# Redesigning a minibinder against Crl

The target was the sigma factor-binding protein Crl from *Candidatus* Hamiltonella defensa.

Target sequence: MPLINAHPKCKLMKCFAALGPYLRESQCQKDYFFFDCLAVCVDIKFALEKRQFWGWWLELRPEDKCFIYTYQFGLYTQDEQWMVKKIKAADIQQKLETTFIDFYERLNEMLASIDCEL

Starting binder sequence: NSIPKDIDLSAEQKKILEEIFEIAKSYKDIDLKVKKLKDENGEKEIYIIIPQIKNKKVSEIFNIEKDLSSKIEKVLSKSKDFDPKTLKLAAEIN

Modelled complex:
């Protein structure tokens, strides 16, 4: 049976999921939301289970009258873990920044629009 | 750019924050706010540095935060009195 009156977290999850394919619902908690993007495959020649990706992740926490977030660029390893790592290739860095800025703009717009619900 | 009086910092930690504040002065229209929060588990206190960036587009804010983060990270990597896990650069959306 669907929830008729969504819990505040459920409503936020719906809004965050609409921003793109970045929300990792299984890693979210009541006061903690996790987003990531696997943007550039390191070497497509490797088998799918051994592939690594350059990308980013962002952690978002609601606080009293605001949202606080941190983000990092780095490497998503074959162990399904993010590692902070410097990107040396300018084209890869640019691709990460392009995808991140697009998400960042949409996130800011969405959070501003839900101000009256929080 | 000031250290809140309700935050109890060692002399060395205060010196590190002042160095970070000096870095921020090289940017136009930026102020730094420091807050004390609990970590993800609610067990440890962490400090966050929040740049107050005025009159700029989102893409410009991102570039400033990226550049500032790199410089702060360099300062913190040379210190044994602030663990990078204990002091983080963050952002607010009001």
């Amino acid at each position: 049976m669907p929830l008729i009156n969504a819990h505040p977290k459920c409503k936020l999850m719906k809004c965050f999921a609409a921003l793109g394919p970045y929300l990792r619902e299984s890693q979210c908690q009541k006061d903690y939301f996790f987003f990531d993007c696997l943007a550039v495959c390191v070497d497509i020649k490797f088998a799918l289970e051994k592939r690594q990706f350059w990308g980013w992740w962002l952690e978002l926490r609601p606080e009293d009258k605001c949202f606080i977030y941190t983000y990092q660029f780095g490497l998503y390893t074959q162990d399904e873990q993010w590692m902070v790592k410097k990107i040396k290739a300018a084209d890869i860095q640019q691709k990460l920044e392009t995808t991140f800025i697009d998400f960042y703009e949409r996130l800011n717009e969405m959070l501003a629009s839900i101000d009256c619900e929080l | 750019n000031s250290i809140p009086k309700d935050i109890d910092l060692s002399a060395e930690q205060k010196k590190i924050l002042e160095e970070i504040f000096e870095i921020a002065k090289s940017y136009k229209d930026i102020d730094l706010k420091v807050k004390k929060l609990k970590d993800e588990n609610g067990e440890k206190e962490i400090y966050i540095i929040i740049p107050q960036i005025k009159n700029k587009k989102v893409s410009e804010i991102f570039n400033i935060e990226k550049d500032l983060s790199s410089k702060i990270e360099k300062v913190l990597s040379k210190s044994k009195d602030f663990d990078p896990k204990t002091l983080k650069l963050a952002a607010e959306i009001n």

Every structure and binding outcome here was computed rather than measured.

## Round 1: Glu65Asp

Glu65Asp, in the binder's second helix, was predicted to weaken binding greatly. The glutamate had hydrogen-bonded to target Tyr104, whereas the variant could not be placed reliably on Crl. Aspartate keeps the charge but is one carbon shorter, so reach may have mattered. The starting design remained the parent sequence, the best so far and the basis for further changes.

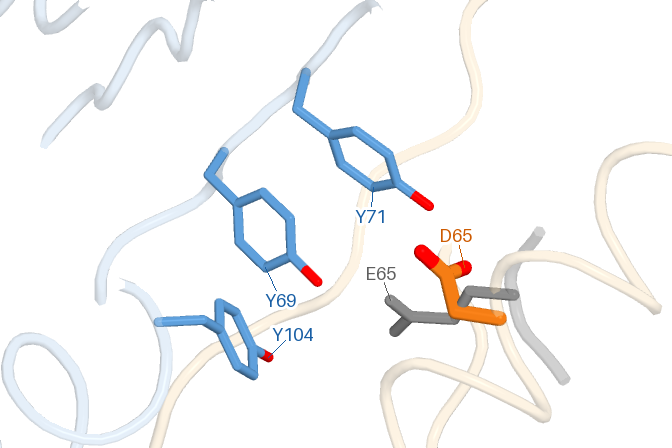
Glu65Asp, with the old side chain in gray, the new one in orange, and target Tyr69, Tyr71 and Tyr104 in blue. Only one of the repeated predictions is pictured each time, with dashes for its possible hydrogen bonds; only those that persist from model to model count as bonds in the text.

## Round 2: Leu89Tyr

With Leu89Tyr in its third strand, the design was predicted to bind better and became the parent sequence. Leucine had only grazed target Thr70. Tyrosine packed against target Tyr69 and formed a backbone hydrogen bond with it. The binder shifted, and its Ala91 switched backbone partners from target Tyr69 to Phe67. Leucine has the same backbone groups, so the ring probably helped by settling the strand into a different alignment.

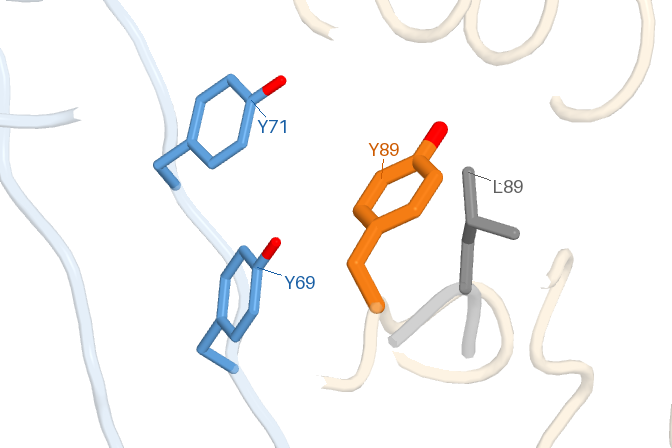
Leu89Tyr near target Tyr69 and Tyr71, with the old binder laid onto the new pose.

## Round 3: Ala91Phe and Glu92Arg

Together, Ala91Phe and Glu92Arg in the third strand were predicted to leave binding about the same, and were not kept. Ala91 had touched target Leu111. In a shifted pose, Phe91 packed and paired its backbone with target Tyr69, while Arg92 rested against target Cys66, which glutamate had only brushed. Binder Lys35 gained a salt bridge to target Glu63, but binder Glu65 lost its hydrogen bonds to target Tyr71 and Tyr104. Gains and losses may have cancelled.

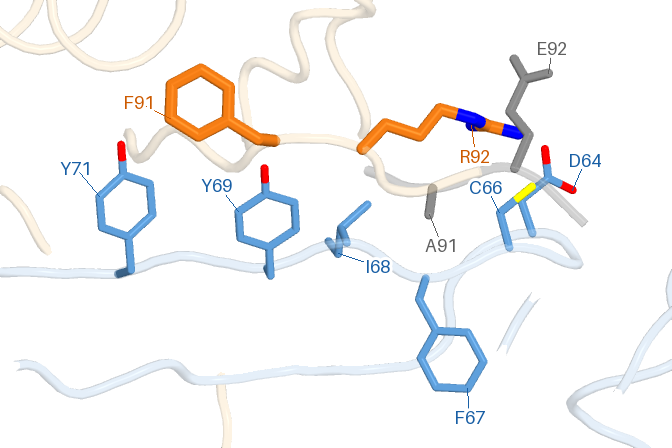
Ala91Phe and Glu92Arg near target Cys66, Phe67 and Tyr69, with the old binder laid onto the new pose.

## Round 4: Glu92Asp

Glu92Asp was predicted to be harmless but no improvement, so the parent sequence stood. Glutamate had skimmed target Lys65, Cys66 and Leu111, and aspartate scarcely reached target Ala112. Such a loosely engaged side chain presumably had little to lose by shortening.

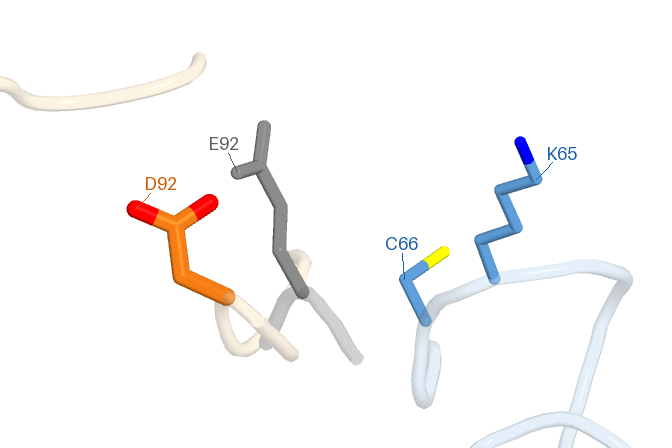
Glu92Asp with target Lys65 and Cys66.

## Round 5: Glu65Asp and Ala91Gln

The variant with Glu65Asp and Ala91Gln was expected to be a weaker binder and was dropped. Asp65 kept the hydrogen bond to target Tyr71 but lost the one to Tyr104, again suggesting insufficient reach. As the binder moved, Gln91 left target Phe67 and took over the backbone pairing with target Tyr69 from binder Tyr89. Either change could have been responsible.

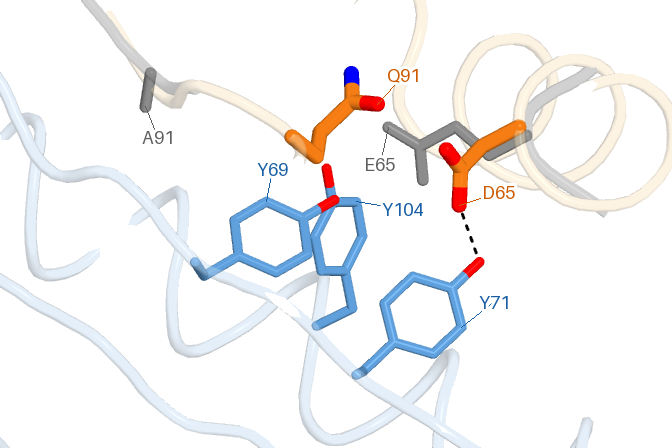
Ala91Gln and Glu65Asp near target Tyr69, Tyr71 and Tyr104, with the old binder laid onto the new pose.

## Round 6: Val58Ile and Lys88Glu

Val58Ile in the second helix and Lys88Glu in the third strand were computed to be unfavorable together, and neither was kept. Ile58 retained valine's contacts with target Tyr104 and Glu105 and added Asn108 and Glu109. Glu88, like lysine, lay against target Ile68 and Thr70, and it gained a salt bridge to target Arg61. These apparent gains did not explain the result.

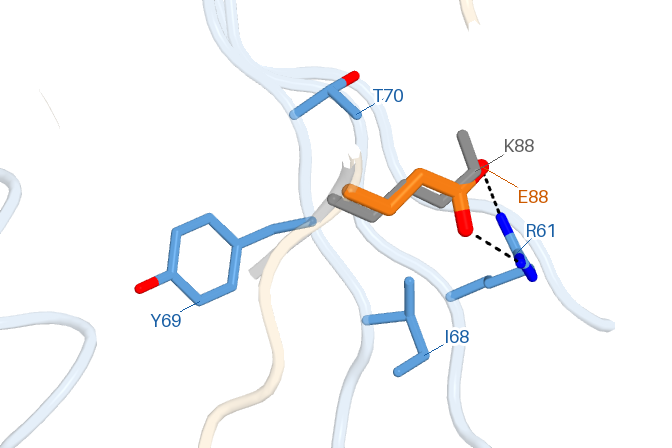
Lys88Glu with target Arg61, Ile68 and Thr70.

## Round 7: Phe62Leu

Phe62Leu, in the second helix, was predicted to be very harmful and was discarded. Phenylalanine had nestled among target Tyr71, Phe73, Glu97, Phe100, Ile101 and Tyr104. With leucine, no dependable model of the complex emerged. Leucine may have fitted this largely aromatic patch poorly despite being hydrophobic.

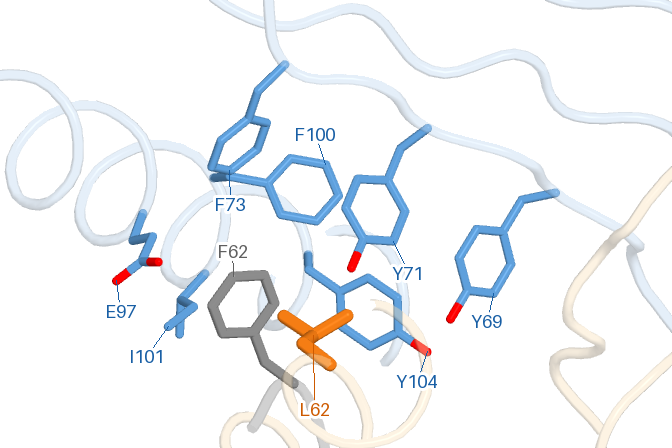
Phe62Leu with target Tyr71, Phe73, Phe100 and Tyr104.

## Round 8: Val58Thr and Phe62Tyr

Val58Thr and Phe62Tyr were predicted to strengthen binding greatly, and both entered the parent sequence. Threonine, similar in shape to valine, still lay against target Tyr104 and Glu105. Tyr62 kept most of phenylalanine's packing and added a hydrogen bond to target Glu97. Hydroxyl groups plausibly suited this mix of hydrophobic and acidic residues, although neither change was tested alone.

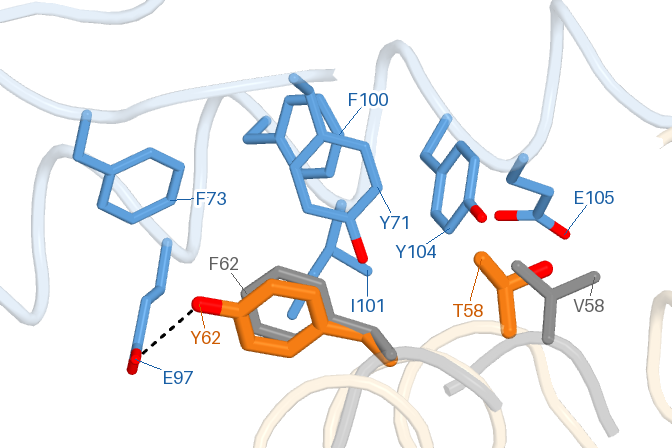
Phe62Tyr and Val58Thr with target Glu97, Phe100, Tyr104 and Glu105.

## Round 9: Tyr62Ile

Tyr62Ile made little difference to predicted binding and was not adopted. Isoleucine gave up the hydrogen bond to target Glu97 and packed against target Phe100 and Tyr104. Meanwhile, binder Thr58 gained a hydrogen bond to target Glu105, and binder Asn94 met target Ala112, perhaps compensating. In this background, position 62 evidently did not require a ring.

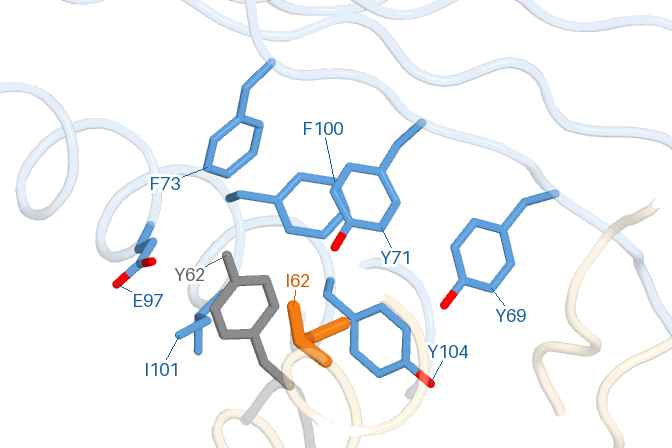
Tyr62Ile with target Glu97, Phe100 and Tyr104.

## Round 10: Lys66His and Ala91Leu

With Lys66His in the second helix and Ala91Leu in the third strand, the design was predicted to bind far worse and was set aside. Histidine lost lysine's salt bridge to target Glu97, and binder Tyr62 lost its hydrogen bond to the same residue. Leu91 extended beyond alanine's contact with target Leu111 to reach Tyr69, Tyr104 and Leu107. Lost polar contacts, crowding or both could have been the cause.

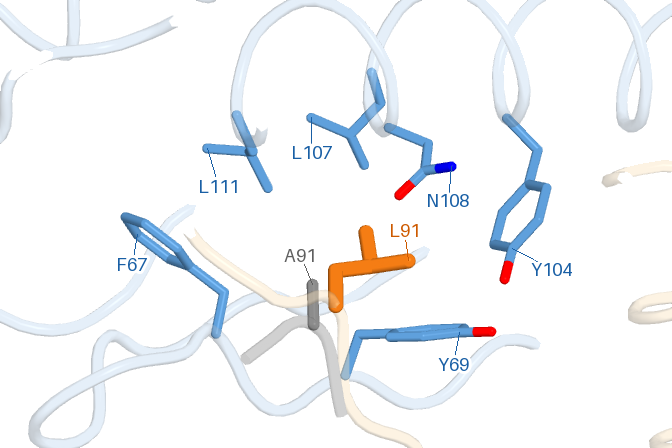
Ala91Leu with target Tyr69, Tyr104, Leu107 and Leu111.

## Round 11: Asn94Arg

At the binder's C-terminus, Asn94Arg was computed to be unfavorable, leaving the parent sequence unchanged. Asparagine had made only glancing contact with target Asp115. Arginine brushed target Ala112 and Asp115 without forming a salt bridge. The contacts offered no clear reason for the decline.

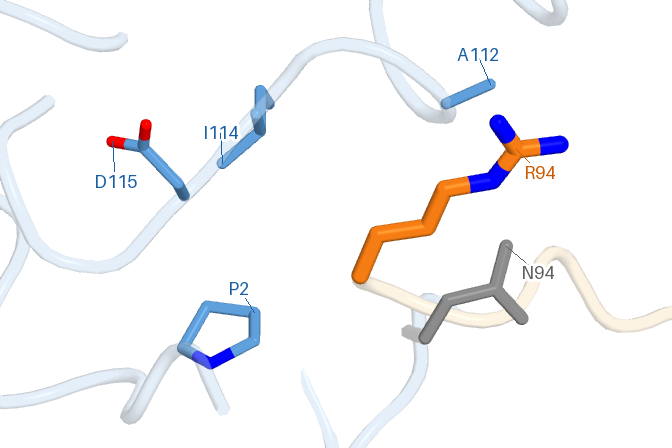
Asn94Arg with target Ala112 and Asp115.

## Round 12: Tyr62Phe and Lys88Ile

Combining Tyr62Phe with Lys88Ile was expected to give a much weaker binder, and the pair was rejected. Phe62 preserved the ring's packing but lacked the hydroxyl to bond with target Glu97. Lys88 had rested on target Ile68, which the shorter isoleucine hardly reached. Both losses may have contributed.

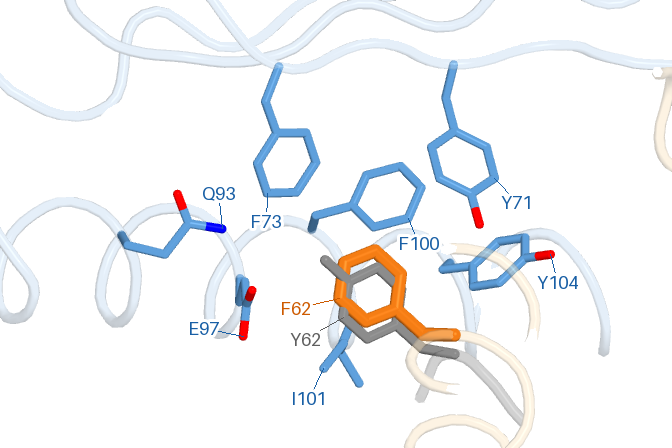
Tyr62Phe with target Phe73, Glu97 and Phe100.

## Round 13: Ala91Ile

Ala91Ile alone was predicted to weaken binding sharply and was not kept. The backbone hydrogen bond to target Phe67 survived, and packing spread from target Leu111 to Tyr69, Leu107 and Asn108. More contact need not mean a better fit, and this pose probably left little room for a branched side chain. The bulky phenylalanine tolerated in round 3 had come with a second change and a shifted pose.

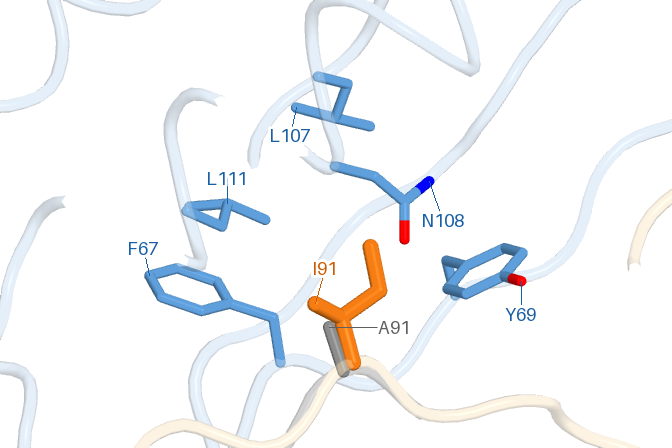
Ala91Ile with target Phe67, Tyr69, Leu107 and Leu111.

## Round 14: Tyr89Glu and Ile93Leu

Tyr89Glu and Ile93Leu, both in the third strand, were computed to be highly unfavorable and were dropped. Tyr89 had packed against target Tyr69 and Tyr71, and Ile93 against target Lys65, Cys66 and Phe67, and both had made backbone hydrogen bonds. The variant had no trustworthy placement. Replacing a ring with a charge, or moving a side-chain branch, may have unsettled the strand pairing.

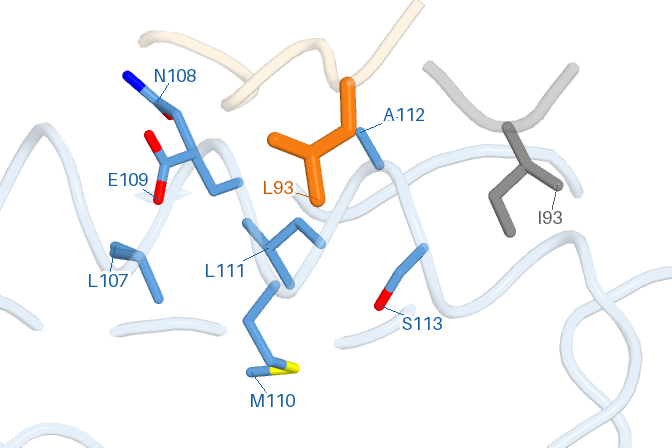
Ile93Leu near target Leu107, Asn108 and Leu111, with the variant laid onto the earlier design's pose.

## Round 15: Gln52Met and Ala90Met

Gln52Met in a loop and Ala90Met in the third strand were predicted to be very harmful together, so the parent sequence stayed. Gln52 had lightly touched target Asn108, as Ala90 had target Phe67, Ile68 and Tyr69. The new complex could not be modelled with confidence, and those faint contacts did not reveal why.

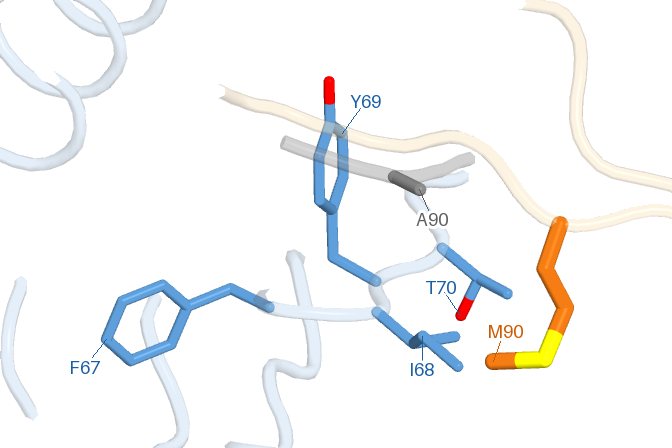
Ala90Met near target Phe67, Ile68 and Tyr69, with the variant laid onto the earlier design's pose.

## Round 16: Glu65Leu and Tyr89Met

The design carrying Glu65Leu and Tyr89Met was predicted to bind much worse and was discarded. Leucine's nonpolar side chain could not replace glutamate's hydrogen bonds to target Tyr71 and Tyr104. In a shifted pose, Met89 merely skimmed target Thr70, losing tyrosine's packing and its backbone bond to target Tyr69. Rounds 1 and 2 suggested that both positions could have contributed.

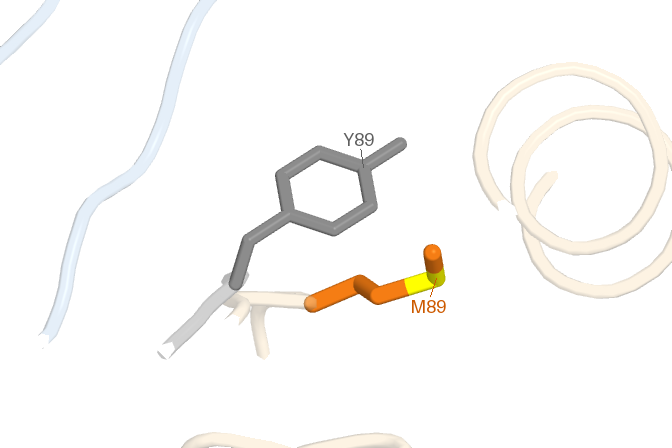
Tyr89Met, with the old binder laid onto the new pose and no target residue close enough to draw.

## Round 17: Thr58Lys and Ile61Arg

Thr58Lys and Ile61Arg, in the second helix, were predicted to be helpful and were carried forward. Thr58 had lain against target Tyr104 and Glu105, whereas lysine packed against target Ile101 and Glu105 and formed a salt bridge with Asp102. Ile61 had lacked a consistent contact, but arginine reached target Tyr104 and paired with the charge of Glu105. Binder Gln52 also gained a hydrogen bond to target Tyr104, while binder Tyr62 left target Tyr71 and Phe73. Long, positive side chains probably complemented this acidic helix face, though their separate contributions were unresolved.

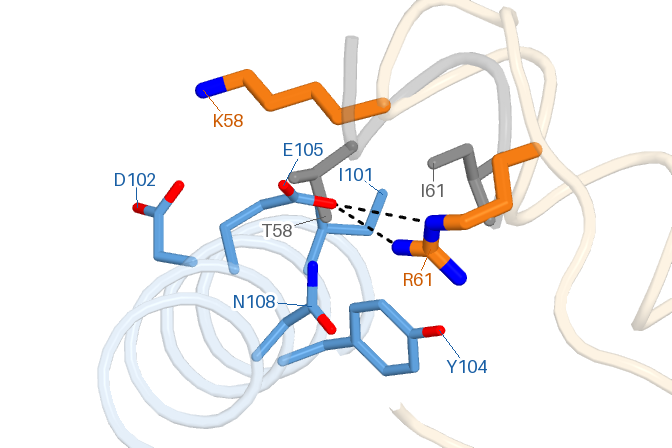
Thr58Lys and Ile61Arg with target Ile101, Asp102, Tyr104 and Glu105.

## Round 18: Leu37Lys and Glu65Met

Leu37Lys in the first strand, together with Glu65Met, was predicted to weaken binding, and neither was kept. Lys37 turned leucine's packing against target Glu63 into a salt bridge and also touched target Ile68. Met65 lost the hydrogen bond that glutamate had by then made to target Tyr69, and binder Gln52 and Arg61 lost contacts with target Tyr104. These losses may have outweighed the new charge pair.

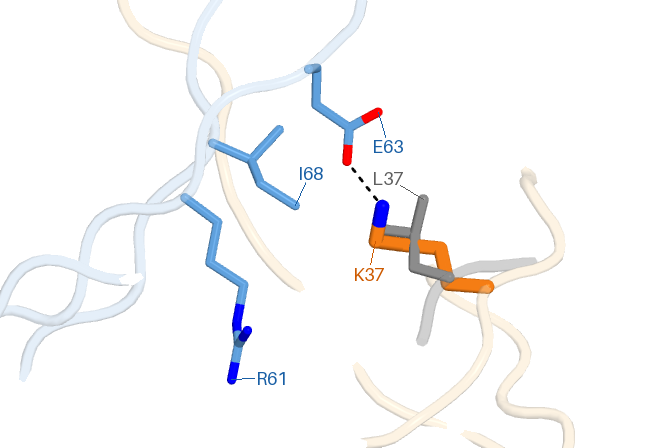
Leu37Lys with target Arg61, Glu63 and Ile68.

## The final design

The best design came from round 17 and was predicted to bind far better than the start, with a confidently modelled interface. Its net changes were Val58Lys, Ile61Arg, Phe62Tyr and Leu89Tyr.

Final binder sequence: NSIPKDIDLSAEQKKILEEIFEIAKSYKDIDLKVKKLKDENGEKEIYIIIPQIKNKKKSERYNIEKDLSSKIEKVLSKSKDFDPKTLKYAAEIN

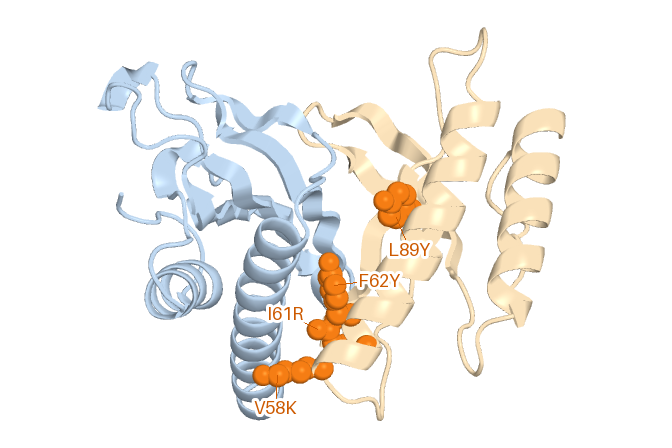
The final complex, with the target in pale blue, the binder in pale orange and side chains that differ from the start as orange spheres.

## What Crl wants from a binder

The predictions favored a binder helix that matched both the acidic and the hydrophobic residues of the target helix. Long, positive side chains at binder positions 58, 61 and 66 paired with target Asp102, Glu105 and Glu97, respectively. Binder Tyr62 packed against target Phe100 and Ile101 while bonding to Glu97. Isoleucine was tolerated there, although leucine fared badly in an earlier background. Binder position 65 favored glutamate, apparently for its ability to reach and hydrogen-bond to target tyrosines.

The predictions also favored strand pairing, with binder Ala91 and Ile93 finally bonded through their backbones to target Tyr69 and Phe67. A small residue suited position 91, while hydrophobic Ile93 packed against target Leu107, Leu111 and nearby rings. Tyrosine was preferred at binder position 89, even though it was not among the final model's main contacts.

The models argued against shortening binder Glu65 or making it nonpolar, placing branched bulk at position 91, and assuming that an extra contact or salt bridge would improve a design.